Scientist: The target is a PRC-barrel domain-containing protein from Methanosarcinales: MAKVFAKNLSNKQVMATDGTELGVLNNIVMDGKTGELEDLIVKPDIGLDTSKYQKDGQYIIVPFESVSAIKDYIVVDKTMAKGLPFDRD

The starting design is an 86-residue minibinder: SEDEEEEGDEDVEFEVKSVELGEDYILVRLRGPAAGARVMIRRVERNLRRVARRLGYRATIDVFIEELGEEAEIEIKASLEPRRSQ

The predicted pose of the binder on its target:
């Protein structure tokens, strides 16, 4: 029985609070121990300067804590979204 | 039969199979030990409700669980409804 409903994932646009378009949501990471939503995995727009973001291959990693709204698109706080780990590694 | 919080909540870990963000829902699928399913469901539900509240939504949680031997597959759907007109 083929059911396409579950695989029609939302391709929500992700934007910063200042209107900067980051890209399209690809996935959301959850911690398997705590059940916390940790990260958005975003496919960056071609024109986005990704040098200030954490990256995983061709995706940028945006902390879920930076999310301030999820309406027609996901809005993230620009400062929190850009934070490379300052003191970890 | 007292406090289920005594079950060592921090010992429970599930493999996260997927997290989907729909138009007005979040759908989580997990797989792990059946013995820890109730604890994990509680953790995920609490987190989803907390996220929903922070963002101005009320979450209605639906849970489906299927046990496969000593493992369980869990699906948790948080339907998001605005708490105030926007």
């Amino acid at each position: 029985m083929a059911k396409v409903f579950a695989k029609n994932l939302s391709n929500k646009q992700v934007m910063a609070t200042d209107g900067t378009e980051l890209g399209v949501l690809n996935n959301i990471v959850m911690d398997g121990k705590t059940g916390e939503l940790e990260d958005l995995i975003v496919k960056p727009d071609i024109g986005l300067d990704t040098s200030k973001y954490q990256k995983d291959g061709q995706y940028i990693i945006v902390p879920f804590e930076s999310v301030s709204a999820i309406k027609d698109y996901i809005v993230v706080d620009k400062t929190m979204a850009k934070g490379l780990p300052f003191d970890r590694d | 039969s007292e406090d289920e919080e005594e079950e060592g909540d921090e010992d429970v870990e599930f493999e996260v199979k997927s997290v989907e963000l729909g138009e007005d829902y979040i759908l989580v699928r997990l797989r792990g030990p059946a013995a820890g399913a109730r604890v994990m469901i509680r953790r995920v539900e609490r987190n989803l409700r907390r996220v929903a509240r922070r963002l101005g939504y009320r979450a209605t949680i639906d849970v489906f669980i299927e046990e496969l031997g000593e493992e369980a597959e869990i699906e948790i759907k948080a339907s998001l409804e605005p708490r105030r007109s926007q």

Where do they meet?

Colleague: The binder's first strand lies along target Leu9, Ile28 and Met30, while its helix reaches from target Lys33 to Phe64 and Ile70. All structures and outcomes here are computed predictions, not measurements.

Scientist: The first trial combines Val16Pro and Lys17Leu in the first strand with Thr60Asp in the third. What happens?

Colleague: Only Val16 had a steady contact, with target Met30. The variant outperforms the start in silico and becomes the current lead. Pro16 also reaches target Val4 and Gly32, and binder Leu17 and Val19 form backbone hydrogen bonds with target Lys7. Better strand pairing may explain the gain, though no mutation is isolated.

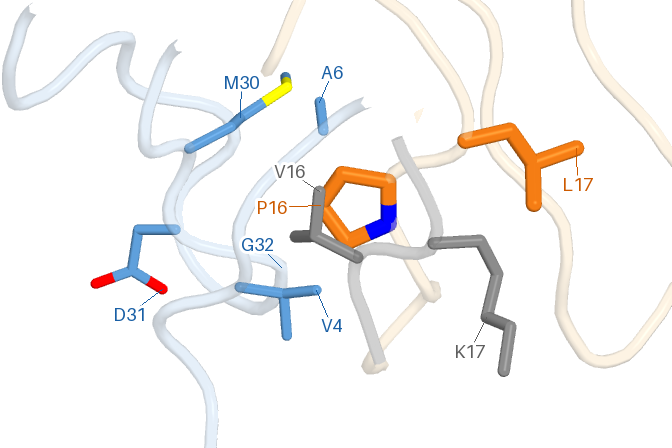
Val16Pro and Lys17Leu near target Val4, Met30 and Gly32, with old side chains gray, new ones orange and target residues blue. Dashes in these pictures mark polar contacts in a single prediction; the text goes by what most predictions agree on, which may be fewer bonds.

Scientist: What about Val12Trp, Leu17Val and Glu23Tyr?

Colleague: In the loops, Val12 grazed target Gly32 and Lys33, and Glu23 sat near like-charged target Asp72. Leu17 paired with target Lys7. Predicted binding is about the same, so the current lead stays. The pairing persists and Tyr23 meets target Lys71 and Asp72, without net benefit.

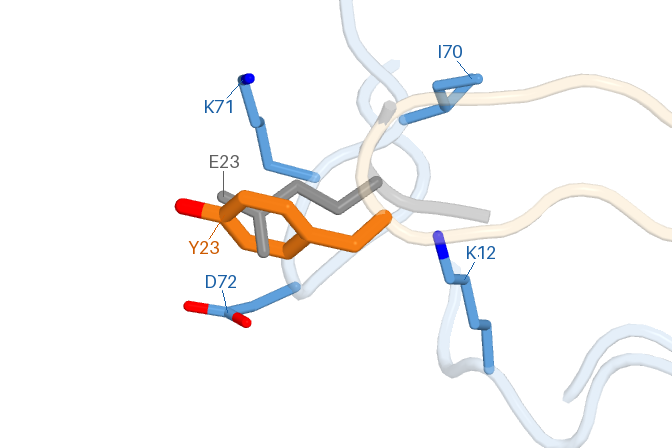
Glu23Tyr near target Lys71 and Asp72.

Scientist: And Glu13Asn with Leu21Ala?

Colleague: Loop residue Glu13 touched target Ala2 and Lys33, and strand residue Leu21 nestled against target Ile28, Phe64, Ile70 and Ile74. The pair underperforms in silico. Asn13 keeps target Lys33, but Ala21 hardly reaches the hydrophobic patch, a plausible cause.

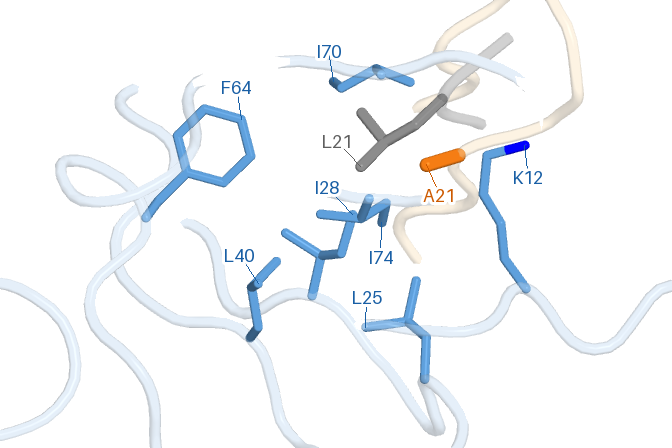
Leu21Ala near target Ile28, Phe64, Ile70 and Ile74.

Scientist: What does Leu30Ala do in the second strand?

Colleague: Leu30 rested against target Met30. The mutant is predicted to bind more weakly. Alanine loses that contact, and first-strand hydrogen bonds to target Leu9 and Ser10 disappear, suggesting that leucine supports the neighboring strand.

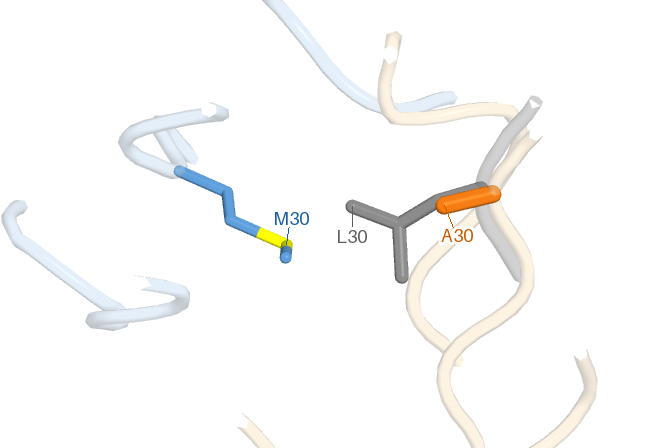
Leu30Ala near target Met30.

Scientist: How about Glu20Gln in the first strand, with Met40Arg and Arg50Met in the helix?

Colleague: Glu20 touched target Leu9, Met40 touched target Lys33, and Arg50 skimmed target Glu36. This trial underperforms badly in silico. Gln20 keeps its contact, but neither new helix residue has a steady partner. Repulsion between Arg40 and target Lys33 may contribute.

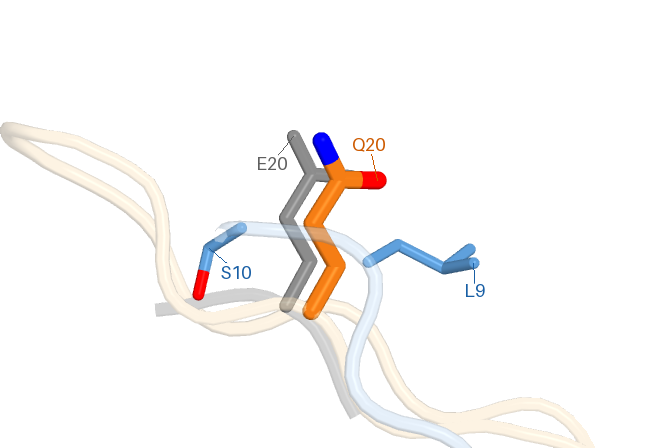
Glu20Gln near target Leu9 and Ser10.

Scientist: And Leu48Lys with Arg54Pro, both in the helix?

Colleague: Leu48 brushed target Leu37, and Arg54 hydrogen-bonded to the backbone of target Phe64, Glu65 and Val67. The variant is predicted to bind far more weakly. It cannot be placed reliably, so its contacts are unknown. Proline cannot make those bonds and may disrupt the helix, while lysine may put charge in a hydrophobic spot.

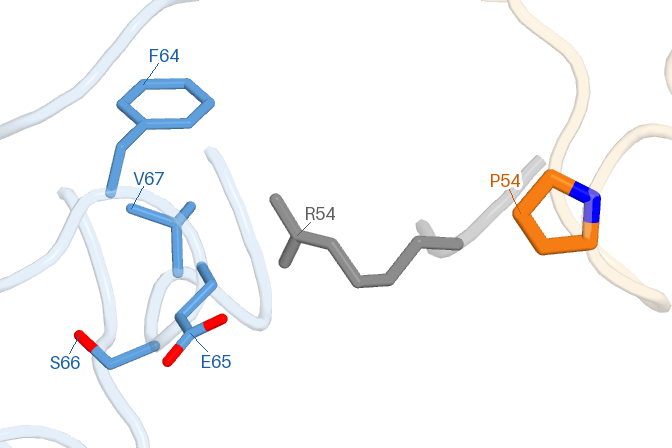
Arg54Pro, laid onto the earlier design's pose, near target Phe64, Glu65 and Val67.

Scientist: What about Glu20Met alone?

Colleague: Glu20 lay against target Leu9. The mutant ties with the current lead in silico and is not kept. Methionine makes the same contact, so the charge seems dispensable.

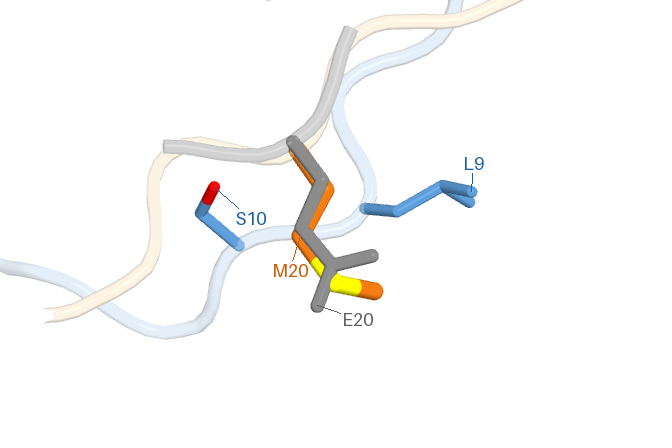
Glu20Met near target Leu9 and Ser10.

Scientist: And Glu13Gln alone?

Colleague: Glu13 contacted target Ala2 and Lys33. Predicted binding hardly changes, and the current lead stands. Gln13 still meets target Lys33, apparently without needing an opposite charge.

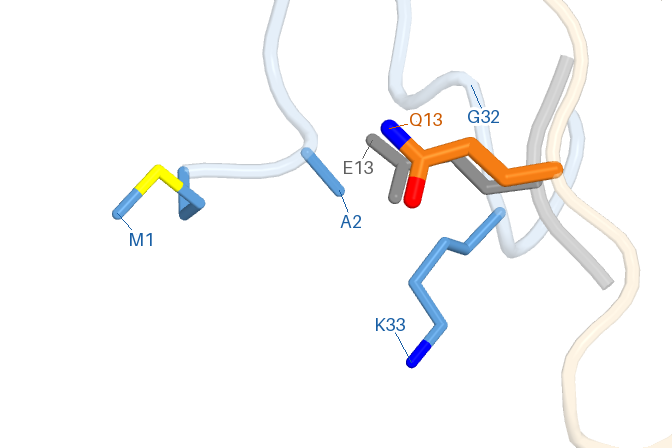
Glu13Gln near target Ala2 and Lys33.

Scientist: How does Pro16Tyr fare?

Colleague: Pro16 sat against target Val4, Met30 and Gly32. The mutant is predicted to bind much more weakly. Tyrosine keeps those partners and hydrogen-bonds to the backbone of target Asp31, but binder Leu30 and Val44 lose target Met30. Its bulk may disturb the surrounding packing.

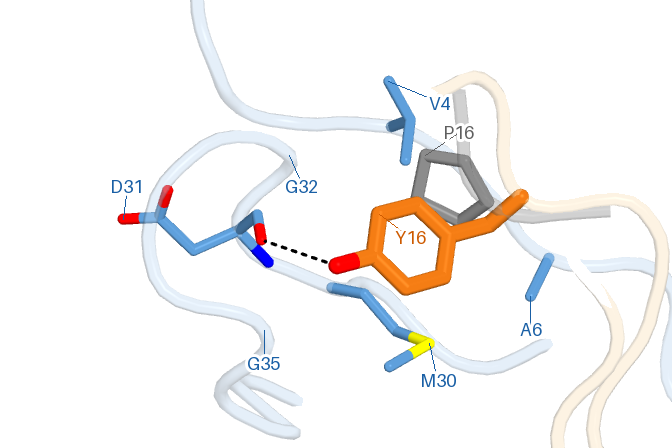
Pro16Tyr near target Val4, Met30, Asp31 and Gly32.

Scientist: And Val19Glu, along the same strand?

Colleague: Val19 paired with the backbone of target Lys7 and Leu9, its side chain against target Ile28 and Leu37. This underperforms in silico. Glutamate retains only target Ile28, and the pairing frays, probably because charge suits this hydrophobic surface poorly.

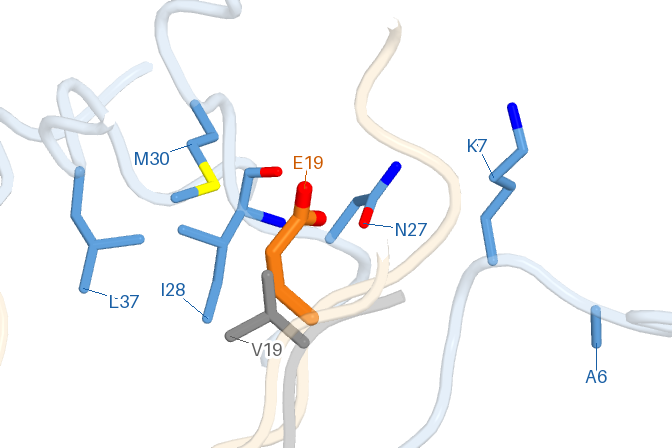
Val19Glu near target Lys7, Ile28 and Leu37.

Scientist: What about Gly22Ser, at that strand's end?

Colleague: Gly22 made only glancing contact with target Lys12 and Ile70. The mutant is predicted to bind more tightly and becomes the current lead. Serine's contacts are the same, so they don't explain the gain. It may stiffen the strand.

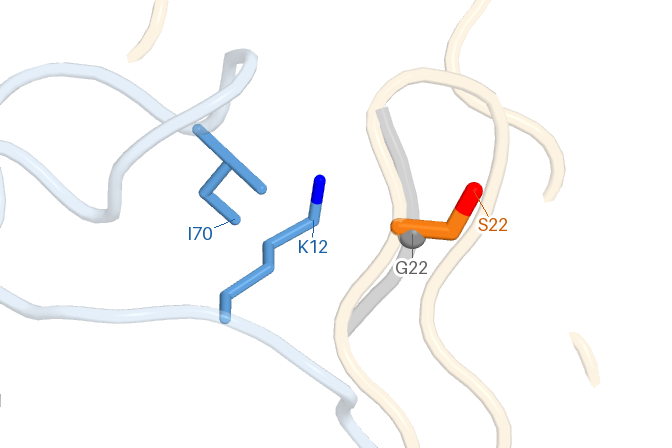
Gly22Ser near target Lys12 and Ile70.

Scientist: What follows from Glu13Ile, Phe14Leu and Met40Arg?

Colleague: Glu13 and Met40 touched target Lys33, and loop residue Phe14 shared a backbone hydrogen bond with target Gly32. The combination underperforms heavily in silico. Ile13 disengages and Leu14 loses the bond, while Arg40 stays against target Lys33. A loosened loop and like charges could both matter.

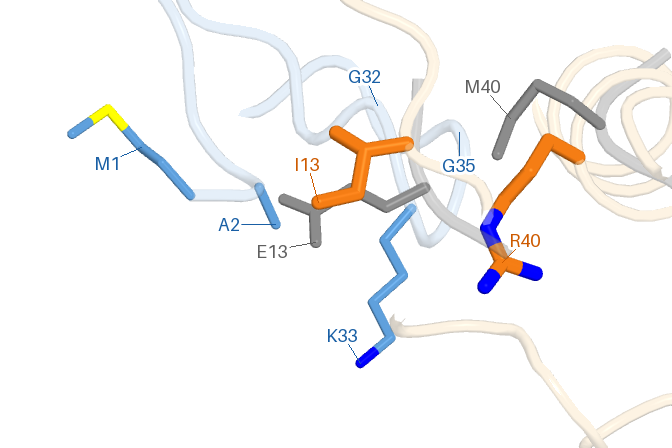
Glu13Ile and Met40Arg near target Gly32 and Lys33.

Scientist: And Pro16Leu, Leu17Asn and Leu21Ala?

Colleague: Pro16 touched target Val4, Met30 and Gly32, Leu17 paired with target Lys7, and Leu21 leaned on target Ile28 and Phe64. This variant is predicted to bind far more weakly. Leu16 trades target Gly32 for Ala6, Asn17 loses the pairing, and Ala21 keeps only its backbone bond to target Ser10. The strand seems to loosen, with no single mutation clearly responsible.

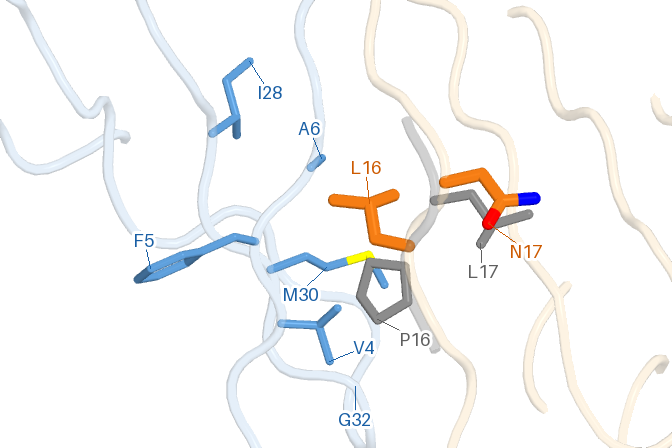
Pro16Leu and Leu17Asn near target Val4, Ala6 and Met30.

Scientist: How about Phe14Leu with Leu17Trp?

Colleague: Phe14 and Leu17 made backbone bonds to target Gly32 and Lys7, respectively. The pair underperforms in silico. Trp17 keeps its bond and spreads over target Val4, Ala6, Met30 and Gly32, but binder Leu14 and Pro16 lose that glycine. Tryptophan may crowd its neighbors, or the loop may need phenylalanine.

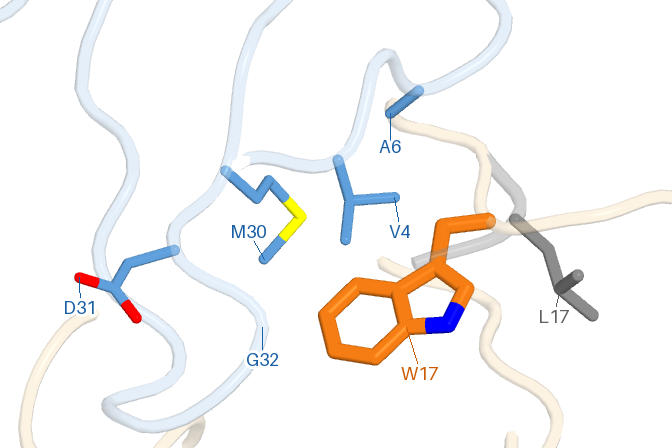
Leu17Trp near target Val4, Ala6, Met30 and Gly32.

Scientist: What does Arg43Pro do in the helix?

Colleague: Arg43 hydrogen-bonded to the backbone of target Lys33 and touched target Thr34. The mutant is predicted to bind much more weakly. Proline keeps only the threonine contact, and binder Met40 loses target Lys33. The missing bond and a distorted helix are likely causes.

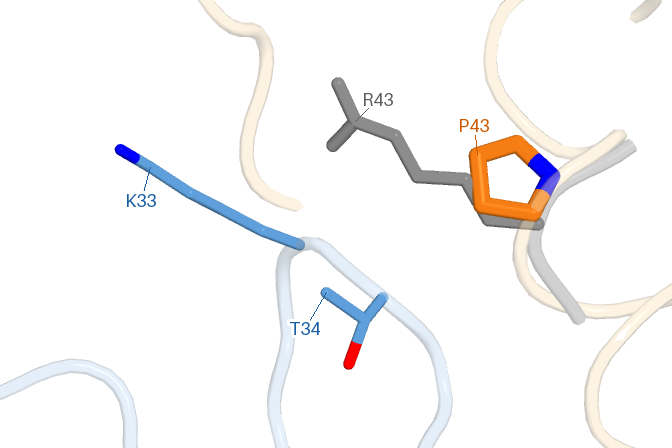
Arg43Pro near target Lys33 and Thr34.

Scientist: And Leu21Met, Arg43Glu and Leu55Phe together?

Colleague: Leu21 touched target Ile28 and Phe64, Arg43 bonded to target Lys33, and helix residue Leu55 covered target Val67, Ser68 and Ile70. In silico, this underperforms by a wide margin. Met21 adds target Ile70 and Ile74, and Phe55 keeps its partners, but Glu43 loses the hydrogen bond. That loss is a plausible cause, though not isolated here.

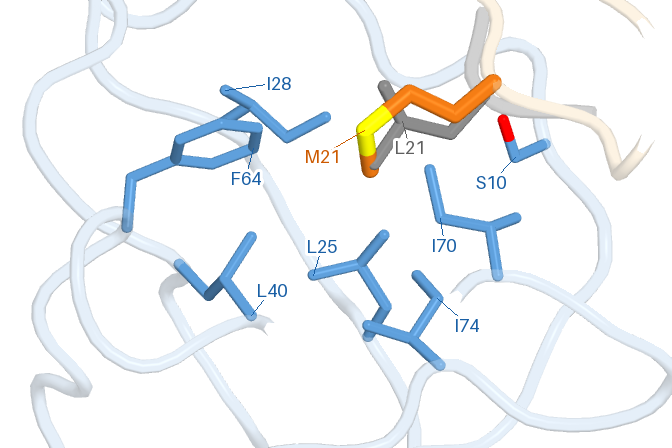
Leu21Met near target Ile28, Phe64, Ile70 and Ile74.

Scientist: What about Glu13Gln with Asn47Tyr?

Colleague: Glu13 touched target Lys33. In the helix, Asn47 bonded to the backbone of target Thr34 and touched target Gly35 and Glu36. The pair outperforms the current lead in silico and replaces it. Gln13 keeps its contact, while Tyr47 lies against target Glu36 and Leu37, hydrogen-bonding to the latter's backbone. Binder Arg50 gains a salt bridge to target Glu36. Since Glu13Gln alone was neutral earlier, tyrosine's longer reach probably supplies the gain.

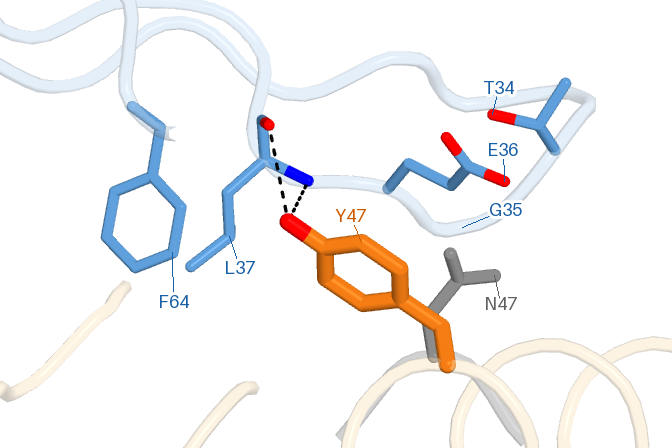
Asn47Tyr near target Thr34, Glu36 and Leu37.

Scientist: Which design is best overall?

Colleague: That one, carrying Glu13Gln, Val16Pro, Lys17Leu, Gly22Ser, Asn47Tyr and Thr60Asp. It is predicted to bind far more tightly than the start: SEDEEEEGDEDVQFEPLSVELSEDYILVRLRGPAAGARVMIRRVERYLRRVARRLGYRADIDVFIEELGEEAEIEIKASLEPRRSQ

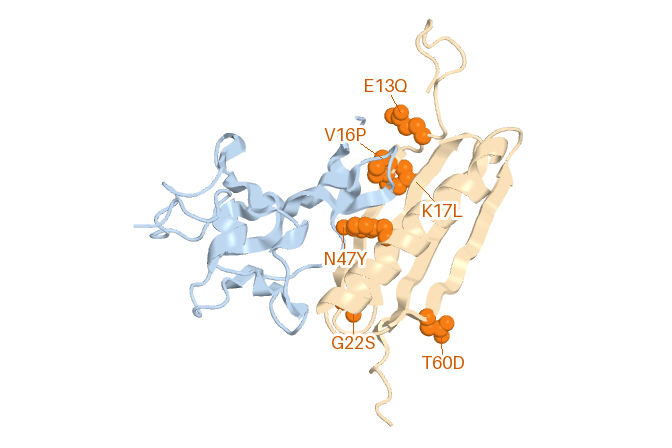
The final complex, with the target pale blue, the binder pale orange and side chains that differ from the start as orange spheres.

Scientist: So what does this target want from a binder?

Colleague: The predictions favor a strand paired with the backbone of target Lys7 and Leu9, carrying compact Pro16, hydrophobic Val19 and Leu21, and serine rather than glycine at position 22. Beside it, binder Leu30 covers target Met30. On the helix, they favor Arg43, Tyr47 and probably Arg54, long side chains that donate hydrogen bonds to the target's backbone. Binder positions 13 and 20 tolerate losing their charge.

They disfavor tyrosine at 16, negative charge at 19, alanine at 30 and proline within the helix. Alanine at 21, leucine at 14 and arginine at 40 also look unfavorable, though they appear only in combinations. Extra contacts seem to offer little when they displace existing packing or backbone bonds.